Nanobody substitutions against the UPF0102 protein AUC68_11875

The target is AUC68_11875, a UPF0102 protein from Pseudomonadota, or possibly one domain of it. The site spans a helix face, the edge of a beta sheet and nearby loops.

Target sequence: MSRARVRAYRAGIMAETLAAWLYRLKGYRIVARRYRSPVGEIDLVATKGQRLAFVEVKRRKTRDEAAFAVTAKQKRRIVRAAQYWIASHPAFVGYAIAFDVVLCAPWALPRHVENAFPT

Starting nanobody sequence: QGQLVESGGGLVQPGGSLRLSCADAGSLFGLSTLGWYRQAPGKERELVARIENVGNIKYADFVKGRFTISRDNAKSTLYLQMNSLKPEDTAMYYCAKKSNIIGASNELYWGQGTRVTVSA

Predicted complex (target, then binder):
């Protein structure tokens, strides 16, 4: 495995771990990480009270702020995966649903964007 | 934004039973709060039952254990089992949904309704 590939892998793990810590510090409980379903994936699932957050973790390698944008295709996949989650975890039916983004860059502290793409 | 279609209404004698269904052809059924409302002639529309989550179902006081609400996310369908029907249950019954997504519209989306008549 190349040194660049190892570095990219470690950066991805650190970004998700940092995002998970960010949510814990805000009083959330992490209920899933790197959730995969037949219709899409979710980087983190977290809950606080009757609020359920489906979180996309975005990493930046450039200074272009548009690189943090969640595309329409990504939004559709995350929404489909969220519905699959609720079908598989009936205890969360009726929770207030948040779609959040955590923005990670090596030159800045992580930025939490709540309710980043209401549908 | 998705169309709700109720069915299962009809004429029934006091003490009888009916099962109402509400099919949602739209998207986001699994991320919505769903409920049944009713409206008798000359009266305001009132809540009958609402599913907030699996363990949190709200029934109006007049239900008194006679009705059971349930949902099937795979079929995008909401149900109301109505037992021990009384003449005062005569009304149009409406299915409604509201998105649970924070920042989405807070408006209820309504179906067309299905008529329930309870008389001898």
């Amino acid at each position: 495995m190349s040194r660049a590939r190892v570095r990219a892998y470690r950066a991805g793990i650190m970004a998700e771990t940092l995002a998970a810590w960010l949510y814990r510090l805000k009083g959330y409980r992490i209920v899933a990480r790197r959730y995969r379903s037949p219709v899409g994936e979710i980087d983190l699932v977290a809950t606080k009270g009757q609020r359920l957050a489906f979180v996309e973790v975005k990493r930046r390698k450039t200074r272009d702020e548009a690189a943090f944008a969640v595309t329409a295709k990504q939004k559709r996949r995350i929404v489909r995966a969220a519905q699959y989650w609720i079908a598989s975890h009936p205890a969360f039916v009726g929770y207030a649903i948040a779609f959040d983004v955590v923005l990670c860059a090596p030159w800045a502290l992580p930025r939490h964007v709540e309710n980043a793409f209401p549908t | 934004q998705g169309q709700l279609v109720e069915s299962g209404g009809g004429l029934v004698q006091p003490g009888g039973s009916l099962r109402l269904s509400c099919a949602d052809a739209g998207s986001l059924f699994g991320l919505s709060t769903l409920g049944w409302y009713r409206q008798a002639p000359g009266k305001e529309r009132e809540l009958v039952a609402r599913i907030e989550n699996v363990g949190n179902i709200k029934y109006a006081d007049f239900v008194k254990g006679r009705f059971t609400i349930s949902r099937d996310n795979a079929k995008s369908t909401l149900y109301l089992q109505m037992n021990s029907l009384k003449p005062e249950d005569t009304a149009m019954y409406y299915c409604a949904k509201k998105s649970n997504i924070i920042g989405a519209s807070n408006e209820l989306y309504w179906g067309q309704g299905t008529r329930v008549t309870v008389s001898a």

All structures and outcomes here are computed, with a prediction rather than an experiment settling each comparison. Numbering runs sequentially along each chain. Substitutions are always in the binder, and each mutant is built from and compared with the incumbent, the best design so far.

Val54 in CDR2 rests against target Pro90, while Asn100 in CDR3 touches target Gly94 and shares a backbone hydrogen bond with target Ile97. What happens with glutamate in place of Val54 and leucine in place of Asn100?

Result: The mutant is predicted to bind far more weakly. It has no reliable pose, and neither substitution can be blamed alone.

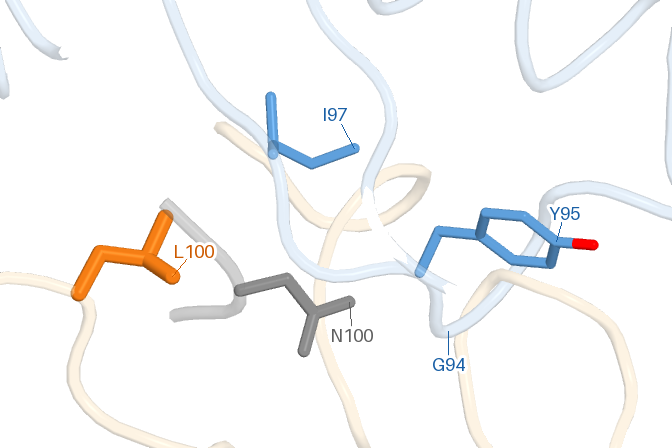
Leucine (orange) in place of Asn100 (gray), overlaid on the incumbent's pose near target Gly94, Tyr95 and Ile97 (blue). Throughout, dashed lines are the polar contacts of just the one model drawn; a bond that most other predictions lack is treated as absent in the text.

Leu31 in CDR1 lies against Gln83 and Ile86 of the target helix, and Glu52 in CDR2 pairs backbones with target Gly94. How does proline in place of Leu31 fare alongside tyrosine in place of Glu52?

Result: Predicted binding is much weaker, and the new contacts are uncertain. Proline may distort CDR1, or tyrosine may crowd the target loop.

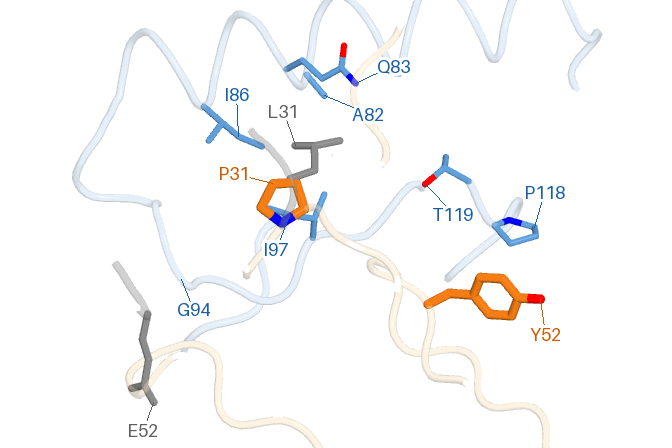
Proline in place of Leu31 and tyrosine in place of Glu52, with target Gln83, Ile86 and Gly94.

In CDR3, Ile101 nestles against target Ile97, Phe99 and Thr119, while Ala104 grazes target Pro118 and Thr119. What does leucine in place of each do?

Result: This pair is expected to bind far more weakly, with no dependable placement. Both positions stay hydrophobic, so shape or size may be responsible.

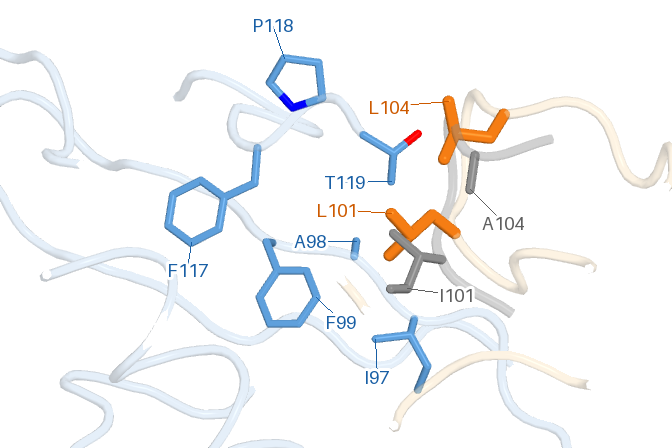
Leucine in place of both Ile101 and Ala104, with target Ile97, Phe99 and Pro118.

Asn56 in CDR2 brushes target Gln50. Ile102 in CDR3 contacts target Arg51, Ala96, Ile97, Ala98 and Asn115, and pairs backbones with that same Ile97. What follows from serine in place of Asn56 and asparagine in place of Ile102?

Result: Modelled binding weakens sharply, and no convincing pose emerges. Making the well-packed position 102 polar is a plausible cause, though it is not isolated here.

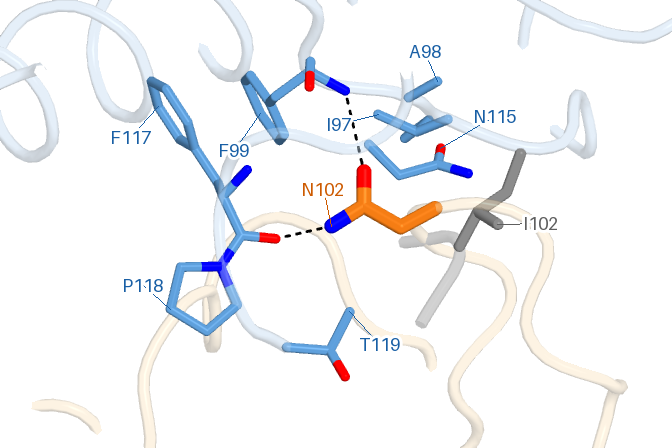
Asparagine in place of Ile102, with target Ile97, Ala98 and Asn115.

Asn53 in CDR2 sits against Val93 and Gly94 of the target loop. What is the effect of aspartate in place of Asn53?

Result: The nanobody is predicted to bind more weakly, and its placement is uncertain. The two side chains are similar in size, which points to the added charge or the lost hydrogen-bond donor.

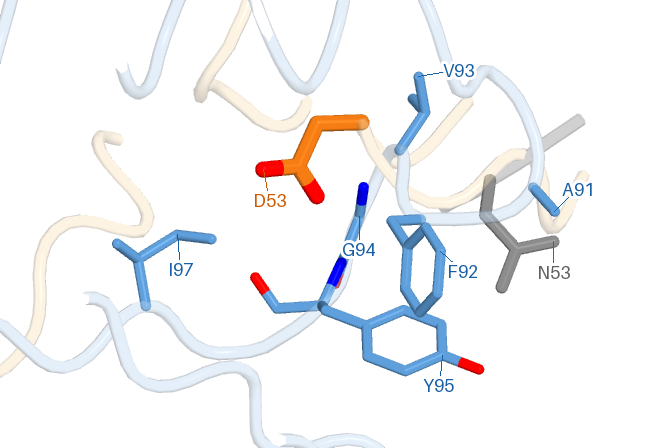
Aspartate in place of Asn53, overlaid on the incumbent's pose near target Val93 and Gly94.

Ile101 meets the target's sheet at Ile97 and Phe99 and also touches its Thr119. How does threonine in place of Ile101 compare?

Result: Much weaker binding is predicted, without a trustworthy pose. Threonine keeps the branching but is smaller and more polar, probably a poor match for this hydrophobic patch.

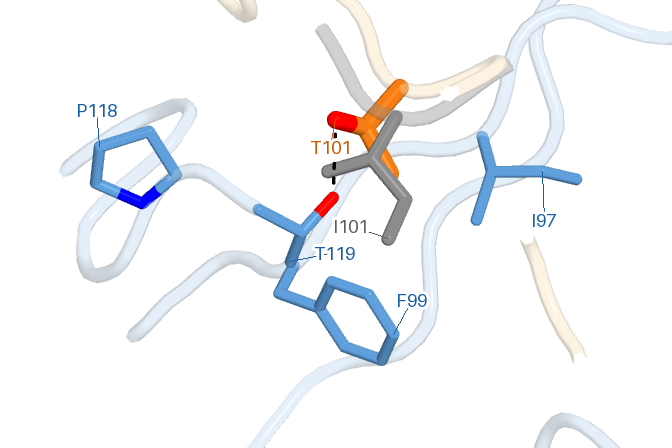
Threonine in place of Ile101, with target Ile97, Phe99 and Thr119.

Glu52 bonds to target Gly94 through its backbone. What happens with serine in place of Glu52?

Result: The mutant is computed to bind far more weakly, and its pose is unresolved. Serine could make the same backbone bond, so the contacts do not explain the loss.

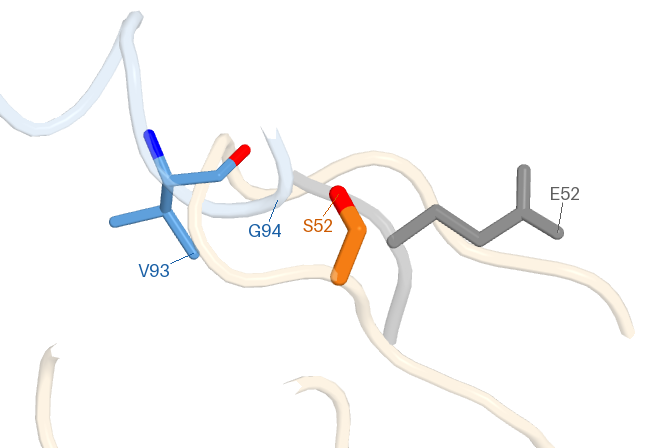
Serine in place of Glu52, overlaid on the incumbent's pose near target Val93 and Gly94.

Ile102 lies among target Arg51, Ala96, Ile97, Ala98 and Asn115. What does alanine in place of Ile102 do?

Result: Predicted binding falls steeply, leaving no reliable pose. Alanine is nonpolar too, but likely too small to fill this space.

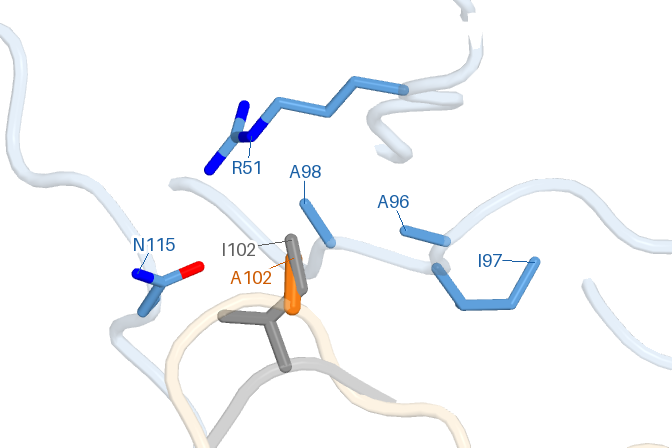
Alanine in place of Ile102, with target Arg51, Ala98 and Asn115.

Leu28 in CDR1 only skims target Val79, Gln83 and Thr119, and Glu52 has its backbone bond to target Gly94. What comes of threonine in place of Leu28 with arginine in place of Glu52?

Result: This mutant is predicted to bind more tightly and becomes the incumbent, carrying both substitutions forward. The backbones of binder Ser27 and Thr28 now hydrogen-bond to target Gln83. Arg52 lies against target Gly94 and bonds to its backbone, while binder Asn100 loses contact with that glycine. The new bonds may explain the gain, but the share of each substitution is unknown.

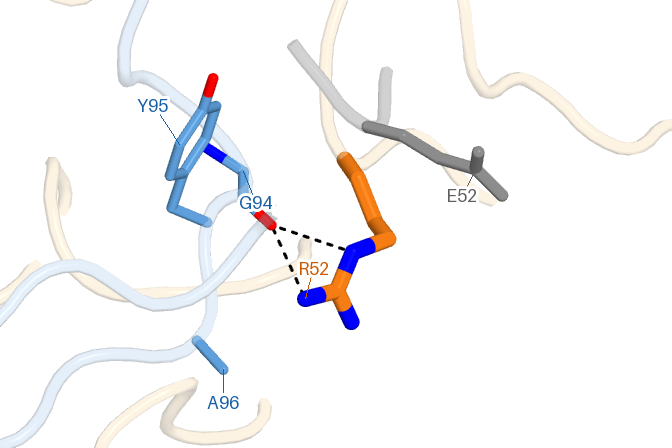
Arginine in place of Glu52, with target Gly94, Tyr95 and Ala96.

Ile101 now rests on target Ile97 and Phe99, and Ile102 keeps its contacts with target Arg51, Ala96 to Ala98 and Asn115. What about tryptophan in place of Ile101 and glutamate in place of Ile102?

Result: Binding is expected to be far weaker, and no clear pose remains. The large ring may not fit, or burying an acid may be costly.

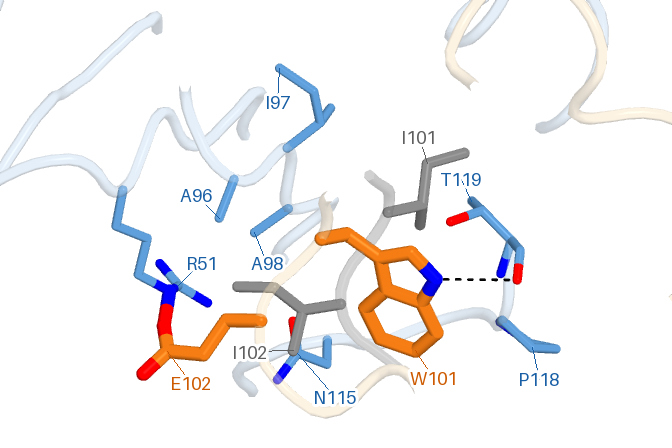
Tryptophan in place of Ile101 and glutamate in place of Ile102, with target Arg51, Ile97 and Asn115.

Gly30 in CDR1 lightly touches target Gln83 and Ile86, as Ala104 does target Pro118 and Thr119. How does glutamine in place of Gly30 fare with leucine in place of Ala104?

Result: The mutant is predicted to bind much more weakly. It docks differently, with Gln30 bonding to the backbone of target Phe92 and Tyr95 and touching target Ile97, and Leu104 meeting target Ala72. These contacts apparently cannot make up for leaving the earlier arrangement.

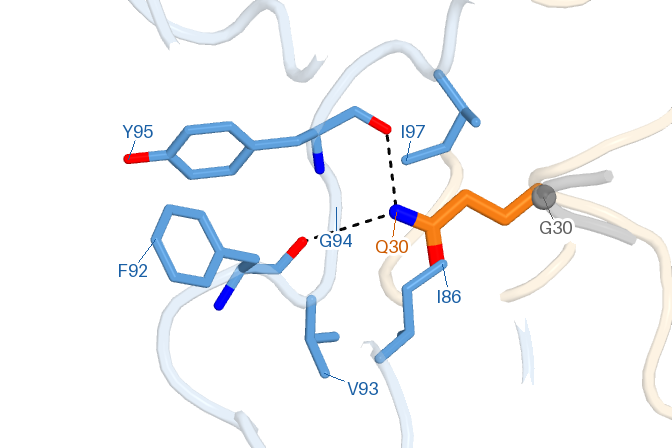
Glutamine in place of Gly30, with the incumbent overlaid on the mutant's pose near target Phe92, Tyr95 and Ile97.

Ser105 in CDR3 makes only glancing contact with target Thr119. What is the effect of methionine in place of Ser105?

Result: Weaker binding is predicted. Met105 finds no stable partner, Thr28 and Arg52 lose their hydrogen bonds to the target, and Asn53 leaves target Val93. The longer side chain may shift the interface indirectly.

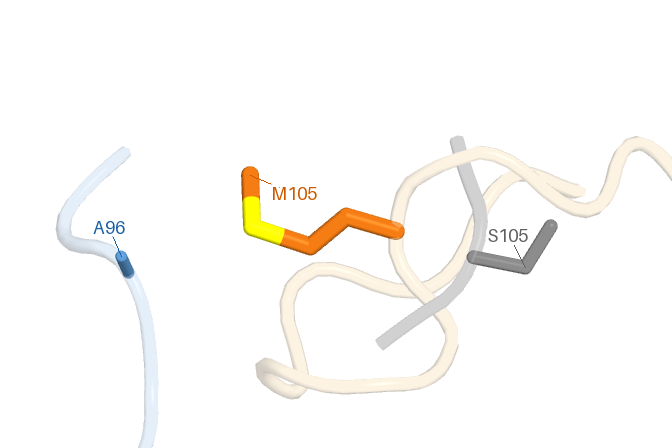
Methionine in place of Ser105, with the incumbent overlaid on the mutant's pose and target Ala96 drawn.

Gly103 in CDR3 just reaches target Pro118, and Ser105 grazes target Thr119. What follows from phenylalanine in place of Gly103 and aspartate in place of Ser105?

Result: Computed binding is far weaker, with no credible placement. CDR3 may need glycine's flexibility, or it may tolerate the charge poorly.

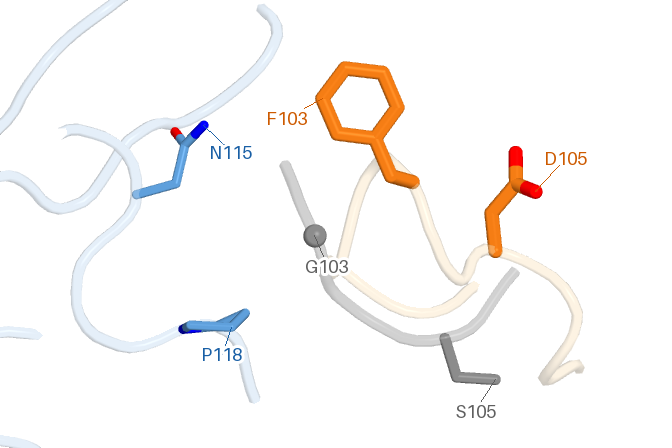
Phenylalanine in place of Gly103 and aspartate in place of Ser105, overlaid on the incumbent's pose near target Asn115 and Pro118.

Leu31 leans on target Ile86, and Ala104 brushes target Pro118 and Thr119. What happens with phenylalanine in place of Leu31 and arginine in place of Ala104?

Result: The pair is predicted to bind far more weakly, and its contacts cannot be assigned. Both side chains grow, so crowding at either is possible.

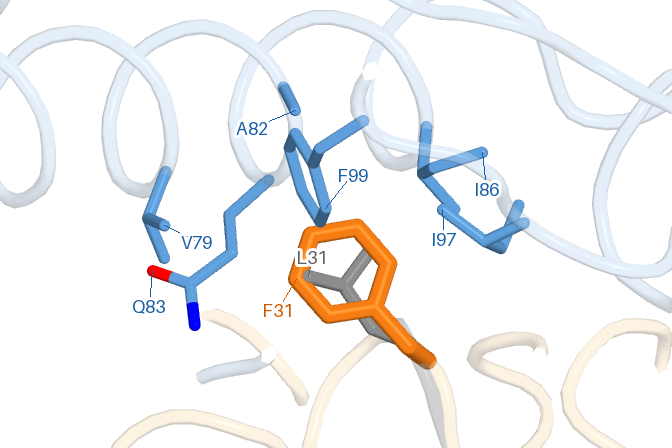
Phenylalanine in place of Leu31, with target Gln83, Ile86 and Ile97.

Gly30 has no side chain and scarcely meets target Gln83 and Ile86. What does isoleucine in place of Gly30 do?

Result: Tighter binding is predicted, and this mutant becomes the incumbent. Ile30 fits against target Gln83, Ile86, Ala87 and Val93, and Asn100 gains packing against target Ile97. Thr28 loses its bond to target Gln83, and Arg52 its packing against target Gly94. Covering the largely nonpolar surface between helix and loop probably outweighs those losses.

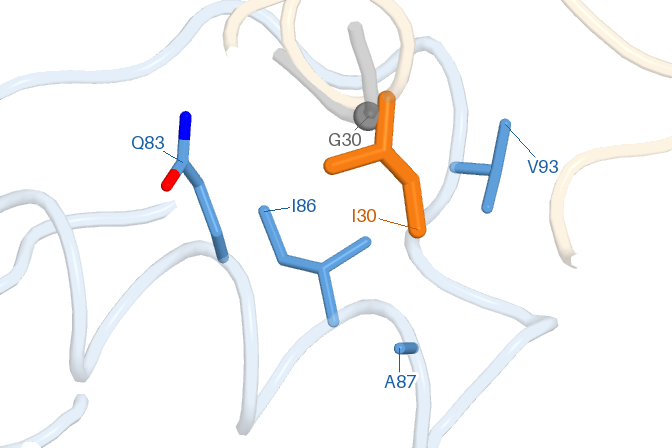
Isoleucine in place of Gly30, with target Gln83, Ile86, Ala87 and Val93.

Ile102 still sits among target Arg51, Ala96 to Ala98 and Asn115, with Gly103 skimming target Pro118. How does valine in place of Ile102 fare with glutamate in place of Gly103?

Result: The mutant is expected to bind much more weakly and lacks a reliable pose. Shortening Ile102 may loosen the packing, though glutamate could equally disturb the loop.

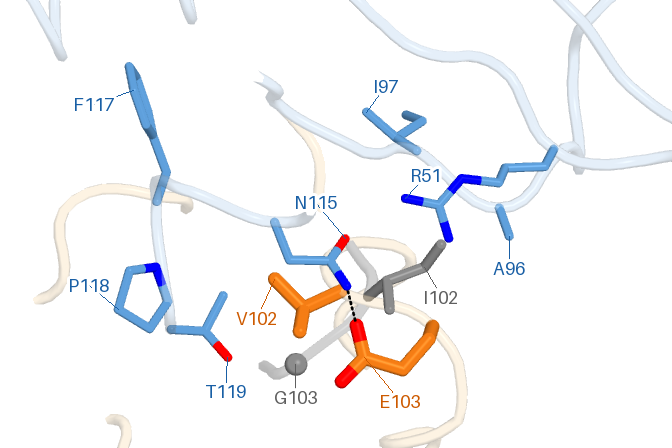
Valine in place of Ile102 and glutamate in place of Gly103, with target Arg51, Ile97 and Pro118.

The best design overall has threonine in place of Leu28, isoleucine in place of Gly30 and arginine in place of Glu52. It is predicted to bind far more tightly than the start, and its interface is modelled with moderate confidence.

Final sequence: QGQLVESGGGLVQPGGSLRLSCADAGSTFILSTLGWYRQAPGKERELVARIRNVGNIKYADFVKGRFTISRDNAKSTLYLQMNSLKPEDTAMYYCAKKSNIIGASNELYWGQGTRVTVSA

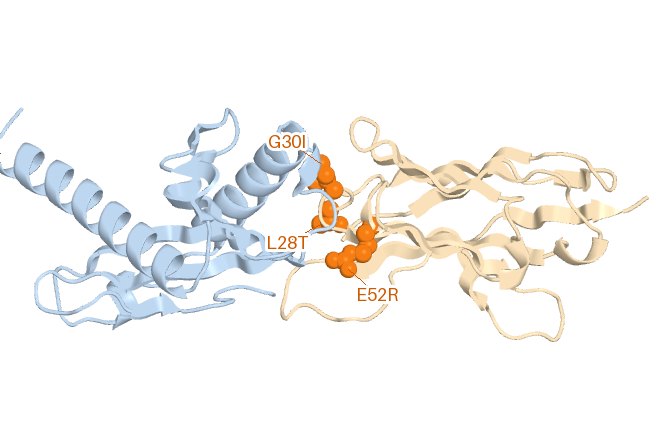
The final complex, with the target pale blue, the binder pale orange and side chains that differ from the start as orange spheres.

The predictions favor a binder whose CDR3 pairs with the target's sheet edge, with the backbones of Asn100 and Ile102 bonded to target Ile97. They favor isoleucine at binder position 101, against target Ile97 and Phe99, and at 102, among target Arg51, Ala98 and Asn115. In CDR1, hydrophobic Ile30 covers the junction of helix and loop, Leu31 touches target Gln83 and Ile97, and the Ser27 backbone bonds to target Gln83. In CDR2, the hydrogen-bond donors Arg52 and Asn53 appear to suit the backbone of target Gly94 and Val93, although Arg52 is only tested together with Thr28.

The predictions argue against smaller or more polar side chains at binder positions 101 and 102, serine at 52 and aspartate at 53. Added bulk or charge at 103 to 105 also looks unfavorable, though only methionine at 105 is tested alone.